# Fitting a helical minibinder to a nuclease A inhibitor-like protein

The target is a bacterial nuclease A inhibitor-like protein, or possibly one domain of it. The starting design is a 63-residue, arginine-rich minibinder with three helices and no well-defined position on the target. All structures and shifts in binding described here come from computation, with no experimental confirmation.

Target sequence: MNGIDQLKKSSEGLLWISEANYPFEIFTWDNTDILTSALVLKRAGYPPDTPIEVQTLDQFFAPATTEEDWHNEAEKAQVKQYQALEQTLSDCLTDIQVYRLGSTTIDIYIAGKTAEGTVAGLSTKVVET

Starting binder: SERARIELAGRIFDEYLRARRERRPFRADPELRAAFKEFREEYSYREMLDFRREYRRLRRRAR

Predicted complex (target, then binder):
């Protein structure tokens, strides 16, 4: 089972939860481009001067992978699902960076390199108002 | 009152989400953390977001 199949399995049915909920989508960018903010903007269809923020995988996932004393059982189960997804990303991709494009409704690209050297990962959306 | 309780829930949730966005610890004294735990047992995540939206609306009108 290859890394993309593992990412699909781990992310299937899971929503990123913010002020609105969005699924994860797998992306694979052909050829061996160097992963940069400029590449992400270009591939996502944004102008090159669009505001973009970069954070680590741990920074992005920390709110979802941290169990809190006020979590119910469903929320605790979701924490374990997000922990498994973060681990799968780390197992399947190298040099992972999380790109945040725009504001208010933010496009998220969790991007890294496959064993074949191509850029791939997961995308989703976050609403922050 | 129930209105005051819901307003508190909205305010606490706004502070919680701000801390997450700013990547800093959510700080609340023990009394507020206990209240937050009770709200999270009583209300869904969506309901808490609705209360936050109303809290933010009322705050803007109070200026």
């Amino acid at each position: 089972m290859n890394g993309i199949d593992q990412l699909k399995k781990s992310s299937e049915g899971l929503l990123w939860i913010s002020e609105a909920n969005y699924p994860f989508e797998i992306f694979t960018w052909d050829n061996t481009d160097i992963l940069t903010s400029a590449l992400v903007l270009k591939r996502a269809g944004y102008p090159p001067d669009t505001p973009i923020e970069v954070q680590t995988l741990d920074q992005f996932f920390a709110p979802a992978t941290t169990e809190e004393d006020w979590h119910n059982e469903a929320e605790k189960a979701q924490v374990k699902q997000y922990q498994a997804l973060e681990q799968t990303l780390s197992d399947c991709l190298t040099d992972i960076q999380v790109y945040r494009l725009g504001s208010t409704t933010i496009d998220i690209y969790i991007a890294g390199k496959t064993a074949e050297g191509t850029v791939a990962g997961l995308s989703t959306k976050v609403v922050e108002t | 009152s129930e209105r005051a309780r819901i307003e508190l829930a909205g305010r606490i949730f706004d502070e919680y989400l701000r801390a997450r966005r700013e990547r800093r610890p959510f700080r609340a004294d023990p009394e507020l953390r206990a209240a937050f735990k009770e709200f999270r047992e009583e209300y869904s995540y969506r309901e808490m977001l609705d209360f936050r939206r109303e809290y933010r609306r009322l705050r803007r009108r109070a200026r």

Each round mutates the best design so far, called the parent, and is judged against it. Residues belong to the binder unless identified as the target's.

## Round 1: R52K and R56I

Two helix 3 arginines, neither with a known partner, become lysine and isoleucine. Predicted affinity is lower, and the parent stays. The variant also lacks a reliable placement, so contacts cannot explain the decline.

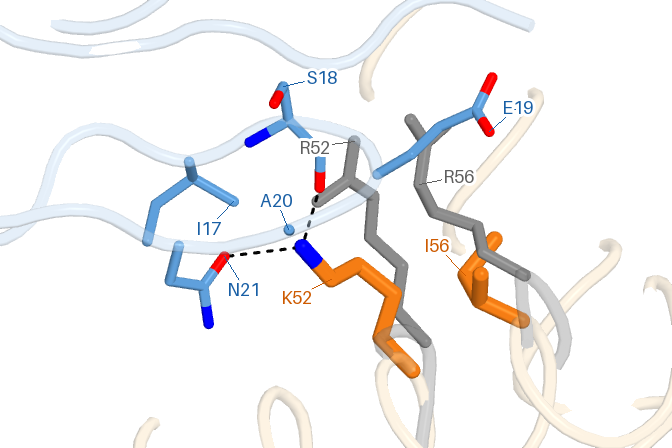
R52K and R56I near target I17 to N21, with the old binder laid onto the new pose (old side chains gray, new ones orange, target residues blue). Dashes in these pictures mark polar contacts in a single prediction; the description keeps to bonds found in a majority of the models.

## Round 2: R40K and R46E

R40K shortens a basic side chain in helix 2, and R46E reverses a charge in helix 3. Neither arginine has assignable contacts. Predicted affinity is about the same, so neither mutation is kept.

The variant does take up a defined position. K40 lies against target W70, hydrogen-bonds to its backbone and forms a salt bridge with target E75, while E46 finds no lasting partner.

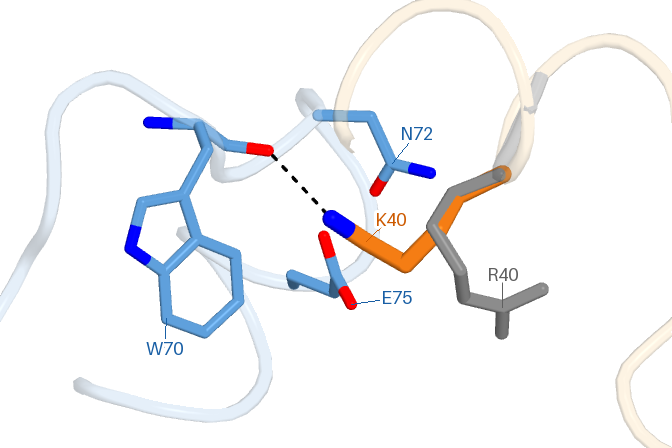
R40K beside target W70, N72 and E75, with the old binder laid onto the new pose.

## Round 3: R21L and Y45H

Leucine replaces R21 in helix 1, and histidine replaces Y45 in helix 3, both with unknown contacts in the parent. The pair is expected to hurt and is discarded. Docking remains uncertain, and the two effects cannot be separated.

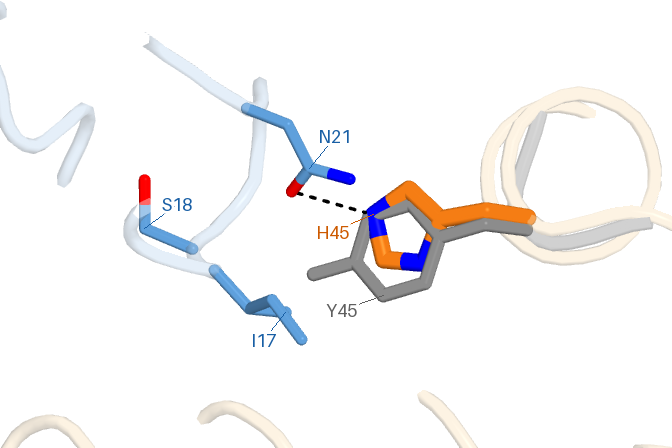
Y45H near target I17, S18 and N21, with the old binder superposed on the new pose.

## Round 4: R33E and R52G

R33 in helix 2 becomes acidic, and R52 loses its side chain. Neither has an established partner. The result is a predicted loss, and the parent stands. No dependable complex emerges, though glycine may weaken helix 3, and added negative charge may suit this acidic target poorly.

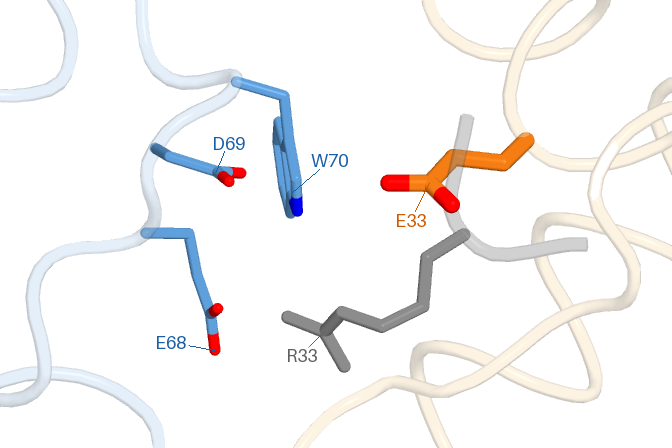
R33E with target E68, D69 and W70.

## Round 5: L49V

L49 in helix 3, whose contacts are likewise undefined, becomes the shorter, β-branched valine. This is expected to enhance affinity greatly, and the variant becomes the parent.

The binder now settles into a clear position, with V49 against target E19. Since valine generally favors helices less than leucine does, the likelier explanation is fit: a compact side chain may let helix 3 approach the target loop more closely.

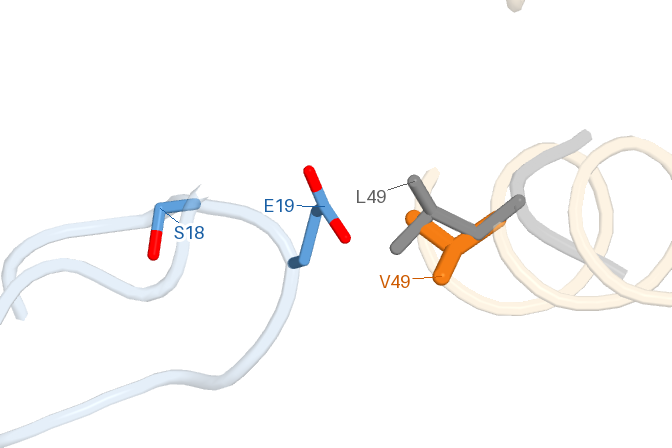
L49V next to target S18 and E19.

## Round 6: R52L

In the new parent, R52 forms a salt bridge with target E19 and hydrogen-bonds to target T129, including its backbone. It is changed to leucine. Predicted affinity is far lower, and the mutation is rejected.

The binder's placement becomes uncertain again. Leucine can make none of those polar bonds, and this particular parent seems to depend on them.

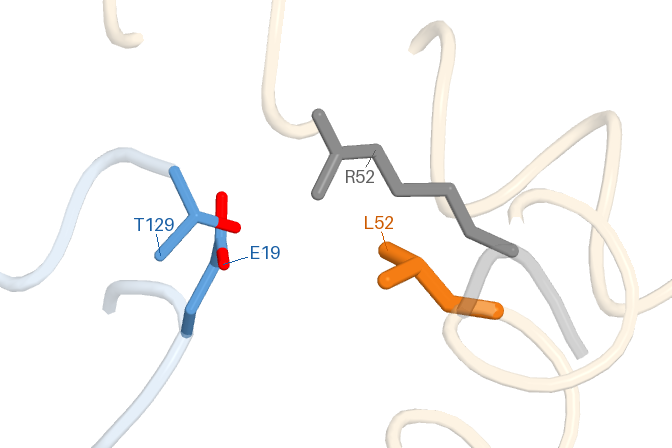
R52L with target E19 and T129.

## Round 7: F26M and Y45H

F26, in the loop after helix 1, only grazes target W70, while Y45 rests on target I17. They become methionine and histidine. The pair brings a predicted gain, and both are carried forward.

M26 packs against target W70. H45 hydrogen-bonds to the backbone of target S18 and to target N21, against which it also packs. Elsewhere, L17 reaches target S18 and R20 engages target I17 and P63, while R40 leaves target W70 and R46 gives up its bonds to the target backbone.

Flexible methionine may fit the tryptophan better, and histidine offers a small ring capable of hydrogen bonding. Neither can take sole credit, and Y45H was also part of the predicted loss in round 3.

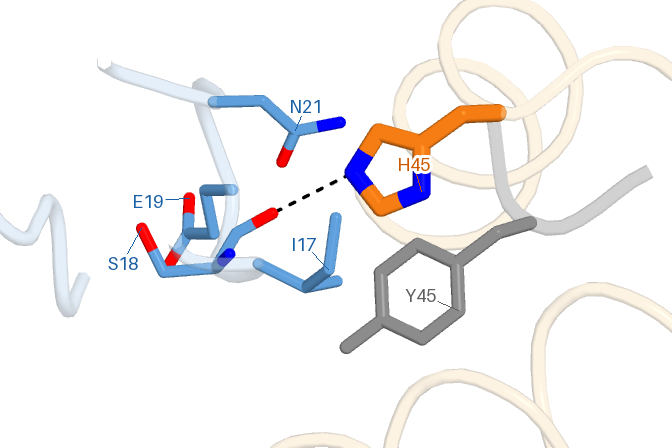
Y45H among target I17, S18, E19 and N21.

## Round 8: R20Q and R21H

In helix 1, R20 packs against target I17 and P63 and hydrogen-bonds to both backbones. R21 lies along target E128 and forms a salt bridge with it. Replacing them with glutamine and histidine is expected to hurt badly, so both arginines stay.

Q20 retains only the packing on target P63, and H21 touches target E128 without the salt bridge. R23 also shifts from target Q59 toward target E53 and the like-charged target R100. The shorter, largely neutral replacements probably lack the reach and bonding capacity of arginine.

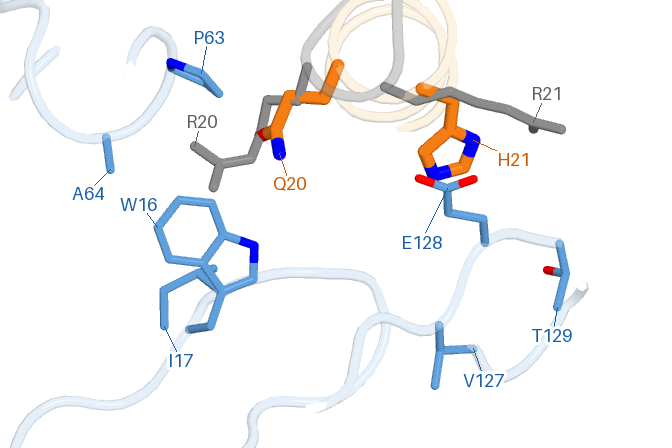
R20Q and R21H with target I17, P63, E128 and their neighbors.

## Round 9: E41A

E41 in helix 2 touches target N72 and hydrogen-bonds to it. With alanine in its place, predicted affinity is essentially unchanged, and the parent is retained. A41 makes no consistent contact, suggesting that the original bond is worth little, as is common where water competes for polar groups.

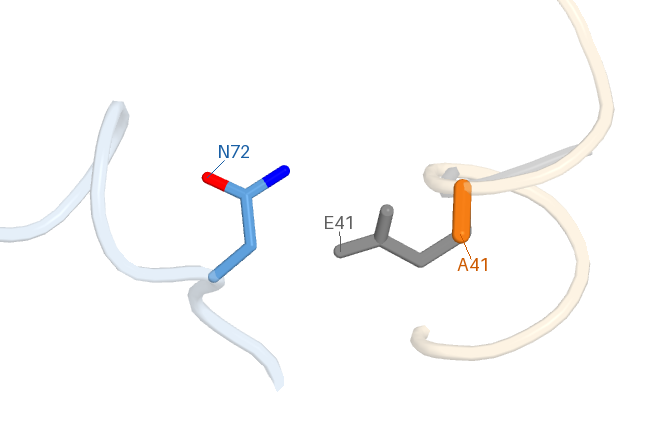
E41A beside target N72.

## Round 10: H45N and R52N

H45 bonds to target S18 and N21, and R52 to target E19 and T129. Both become asparagine. A large predicted loss follows, and the variant is dropped.

It has no reliable docking position. Asparagine can hydrogen-bond but lacks histidine's ring and arginine's length and charge, so two attachment points of helix 3 may weaken at once.

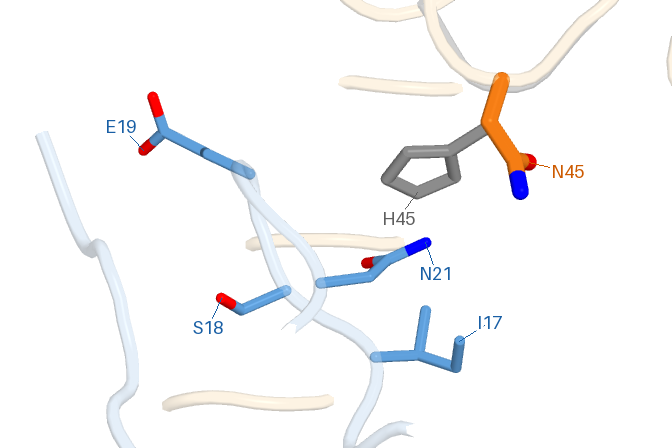
H45N near target I17, S18, E19 and N21, with the variant laid onto the earlier design's pose.

## Round 11: R46M

R46 in helix 3 has no persistent contact in this parent. Changing it to methionine is expected to reduce affinity sharply, and the arginine stays. The complex loses its defined arrangement, a result the parent's contacts do not explain.

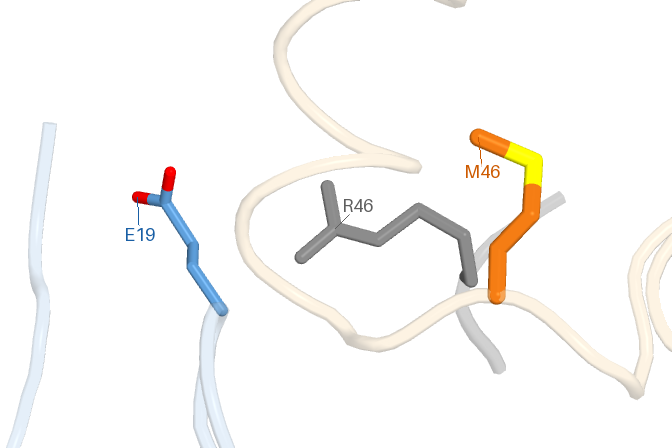
R46M near target E19, with the variant laid onto the earlier design's pose.

## Round 12: R23T and R52N

Loop residue R23, which rests on target Q59, becomes threonine. R52, the partner of target E19 and T129, becomes asparagine. Predicted affinity holds roughly level, and the parent remains.

T23 still touches target Q59. N52 makes no lasting contact, but R53 takes over the salt bridge to target E19 and R56 bonds to target T129, while helix 1 loses some contact. Neighboring arginines can apparently cover for R52, which points to H45N as the likelier liability in round 10.

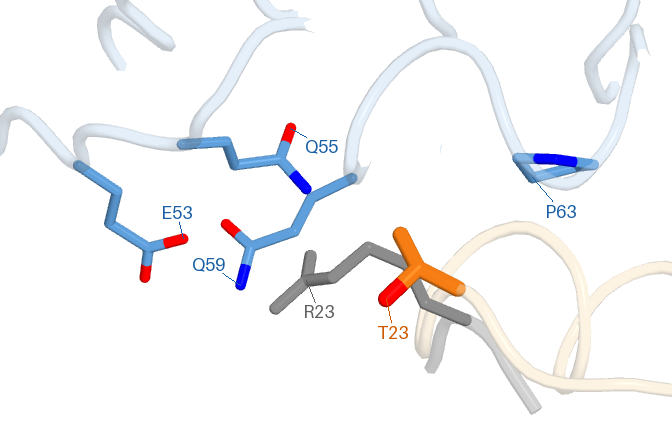
R23T with target E53, Q55, Q59 and P63.

## Round 13: L17F and F36L

L17 in helix 1 packs on target S18, and F36 in helix 2 on target W70. Exchanging their residue types is expected to hurt, and neither mutation is adopted.

Both positions keep their partners, and F17 also reaches target E19. However, R20 loses its bond to the backbone of target P63, R23 leaves target Q59 and nears target R100, and R33 stops packing on target D69. The altered bulk may shift the helices enough to disturb these contacts.

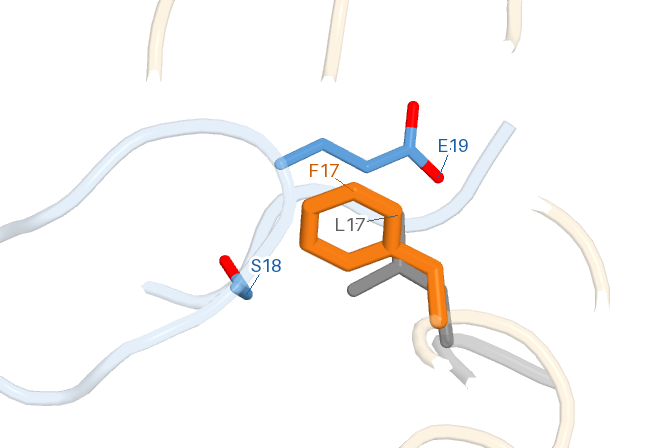
L17F beside target S18 and E19.

## Round 14: R46E

R46, still without a steady partner, becomes glutamate. The mutation is predicted to be neutral and is not kept.

E46 also stays unengaged, while R21 gains a bond to the backbone of target T129. Positive charge therefore seems unnecessary at position 46. Taken with round 11, this may reflect a preference for a water-loving side chain.

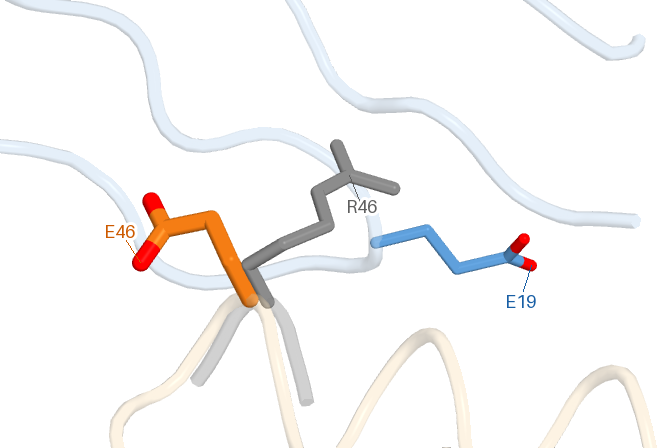
R46E near target E19.

## Round 15: E41K and R52Y

E41, which bonds to target N72, becomes lysine, and R52, which bonds to target E19 and T129, becomes tyrosine. Predicted affinity is much lower, leaving the parent in place.

No clear binding geometry survives. Tyrosine's bulk might obstruct the neighboring arginines, but the charge reversal at position 41 could also be responsible.

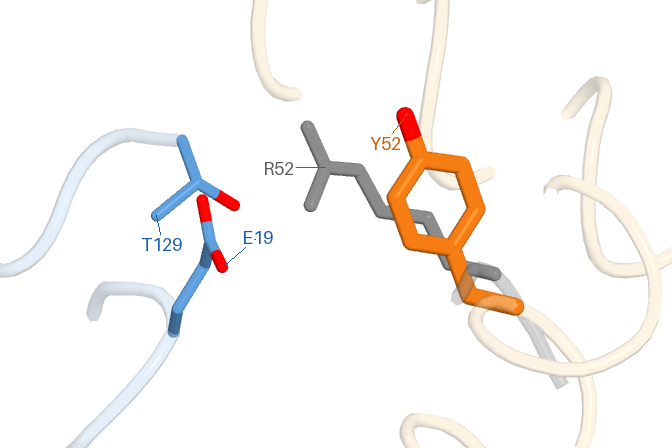
R52Y near target E19 and T129, with the variant laid onto the earlier design's pose.

## Round 16: R40K and R52L

R40 forms a salt bridge with target E75, and R52 engages target E19 and T129. They become lysine and leucine. Together they are expected to help, and the variant becomes the parent.

K40 keeps the salt bridge, adding packing on target W70 and a hydrogen bond to its backbone. L52 has no steady partner, but R53 and R56 both pair with target E19, and R56 bonds to target T129.

R52L alone gave a large predicted loss in round 6. Here K40, M26 and H45 may hold the binder well enough for the other arginines to take over, although the gain cannot be assigned to either new mutation.

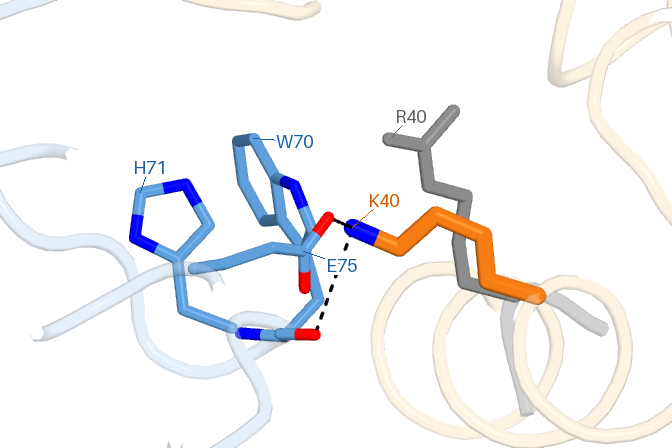
R40K with target W70, H71 and E75.

## Round 17: L17E and K37Y

L17 packs on target S18 and E19, and K37 in helix 2 lies against target W70. They become glutamate and tyrosine. The predicted loss is large, and the parent is kept.

The binder can no longer be placed reliably. E17 may be repelled by target E19, and tyrosine may crowd the tryptophan; either could contribute.

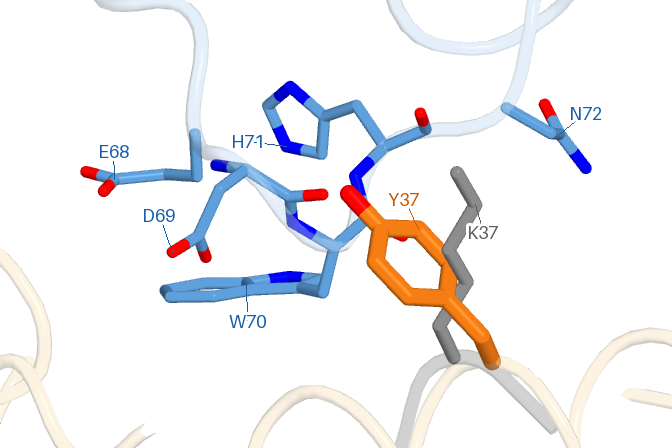
K37Y near target residues E68 to N72, with the variant laid onto the earlier design's pose.

## What the predictions favor

The best design comes from round 16 and carries F26M, R40K, Y45H, L49V and R52L. Its modelled interface is well defined, and its predicted affinity is far above that of the starting design.

Final binder: SERARIELAGRIFDEYLRARRERRPMRADPELRAAFKEFKEEYSHREMVDFLREYRRLRRRAR

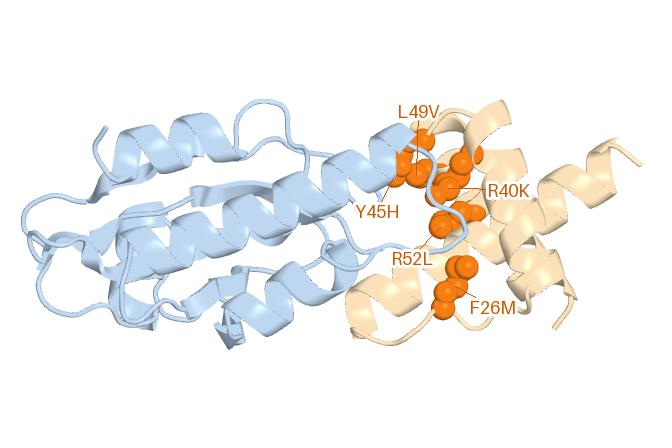
The final complex, with the target pale blue, the binder pale orange and the side chains that differ from the start as orange spheres.

The predictions favor a binder that grips two target loops. Around target W70, they favor aromatic or flexible nonpolar surfaces, supplied by Y16, M26, F36 and the hydrocarbon stems of R33, K37 and K40. The charged tips of R33 and K40 pair with target D69 and E75.

Along target I17 to N21, they favor leucine at 17, a compact valine at 49 and a hydrogen-bonding histidine at 45. Long basic side chains complete the interface: R20 bonds to the backbones of target I17 and P63, R21 lies along target E128, and R53 and R56 meet target E19. Position 52 can give up its arginine in some designs, apparently when these neighbors take over.

The changes to avoid are methionine at 46 and, on the evidence of paired mutations only, shorter side chains at 20 and 21, asparagine at 45, tyrosine at 37 or 52, and acidic residues at 17 or 33, which face the target's own acidic groups.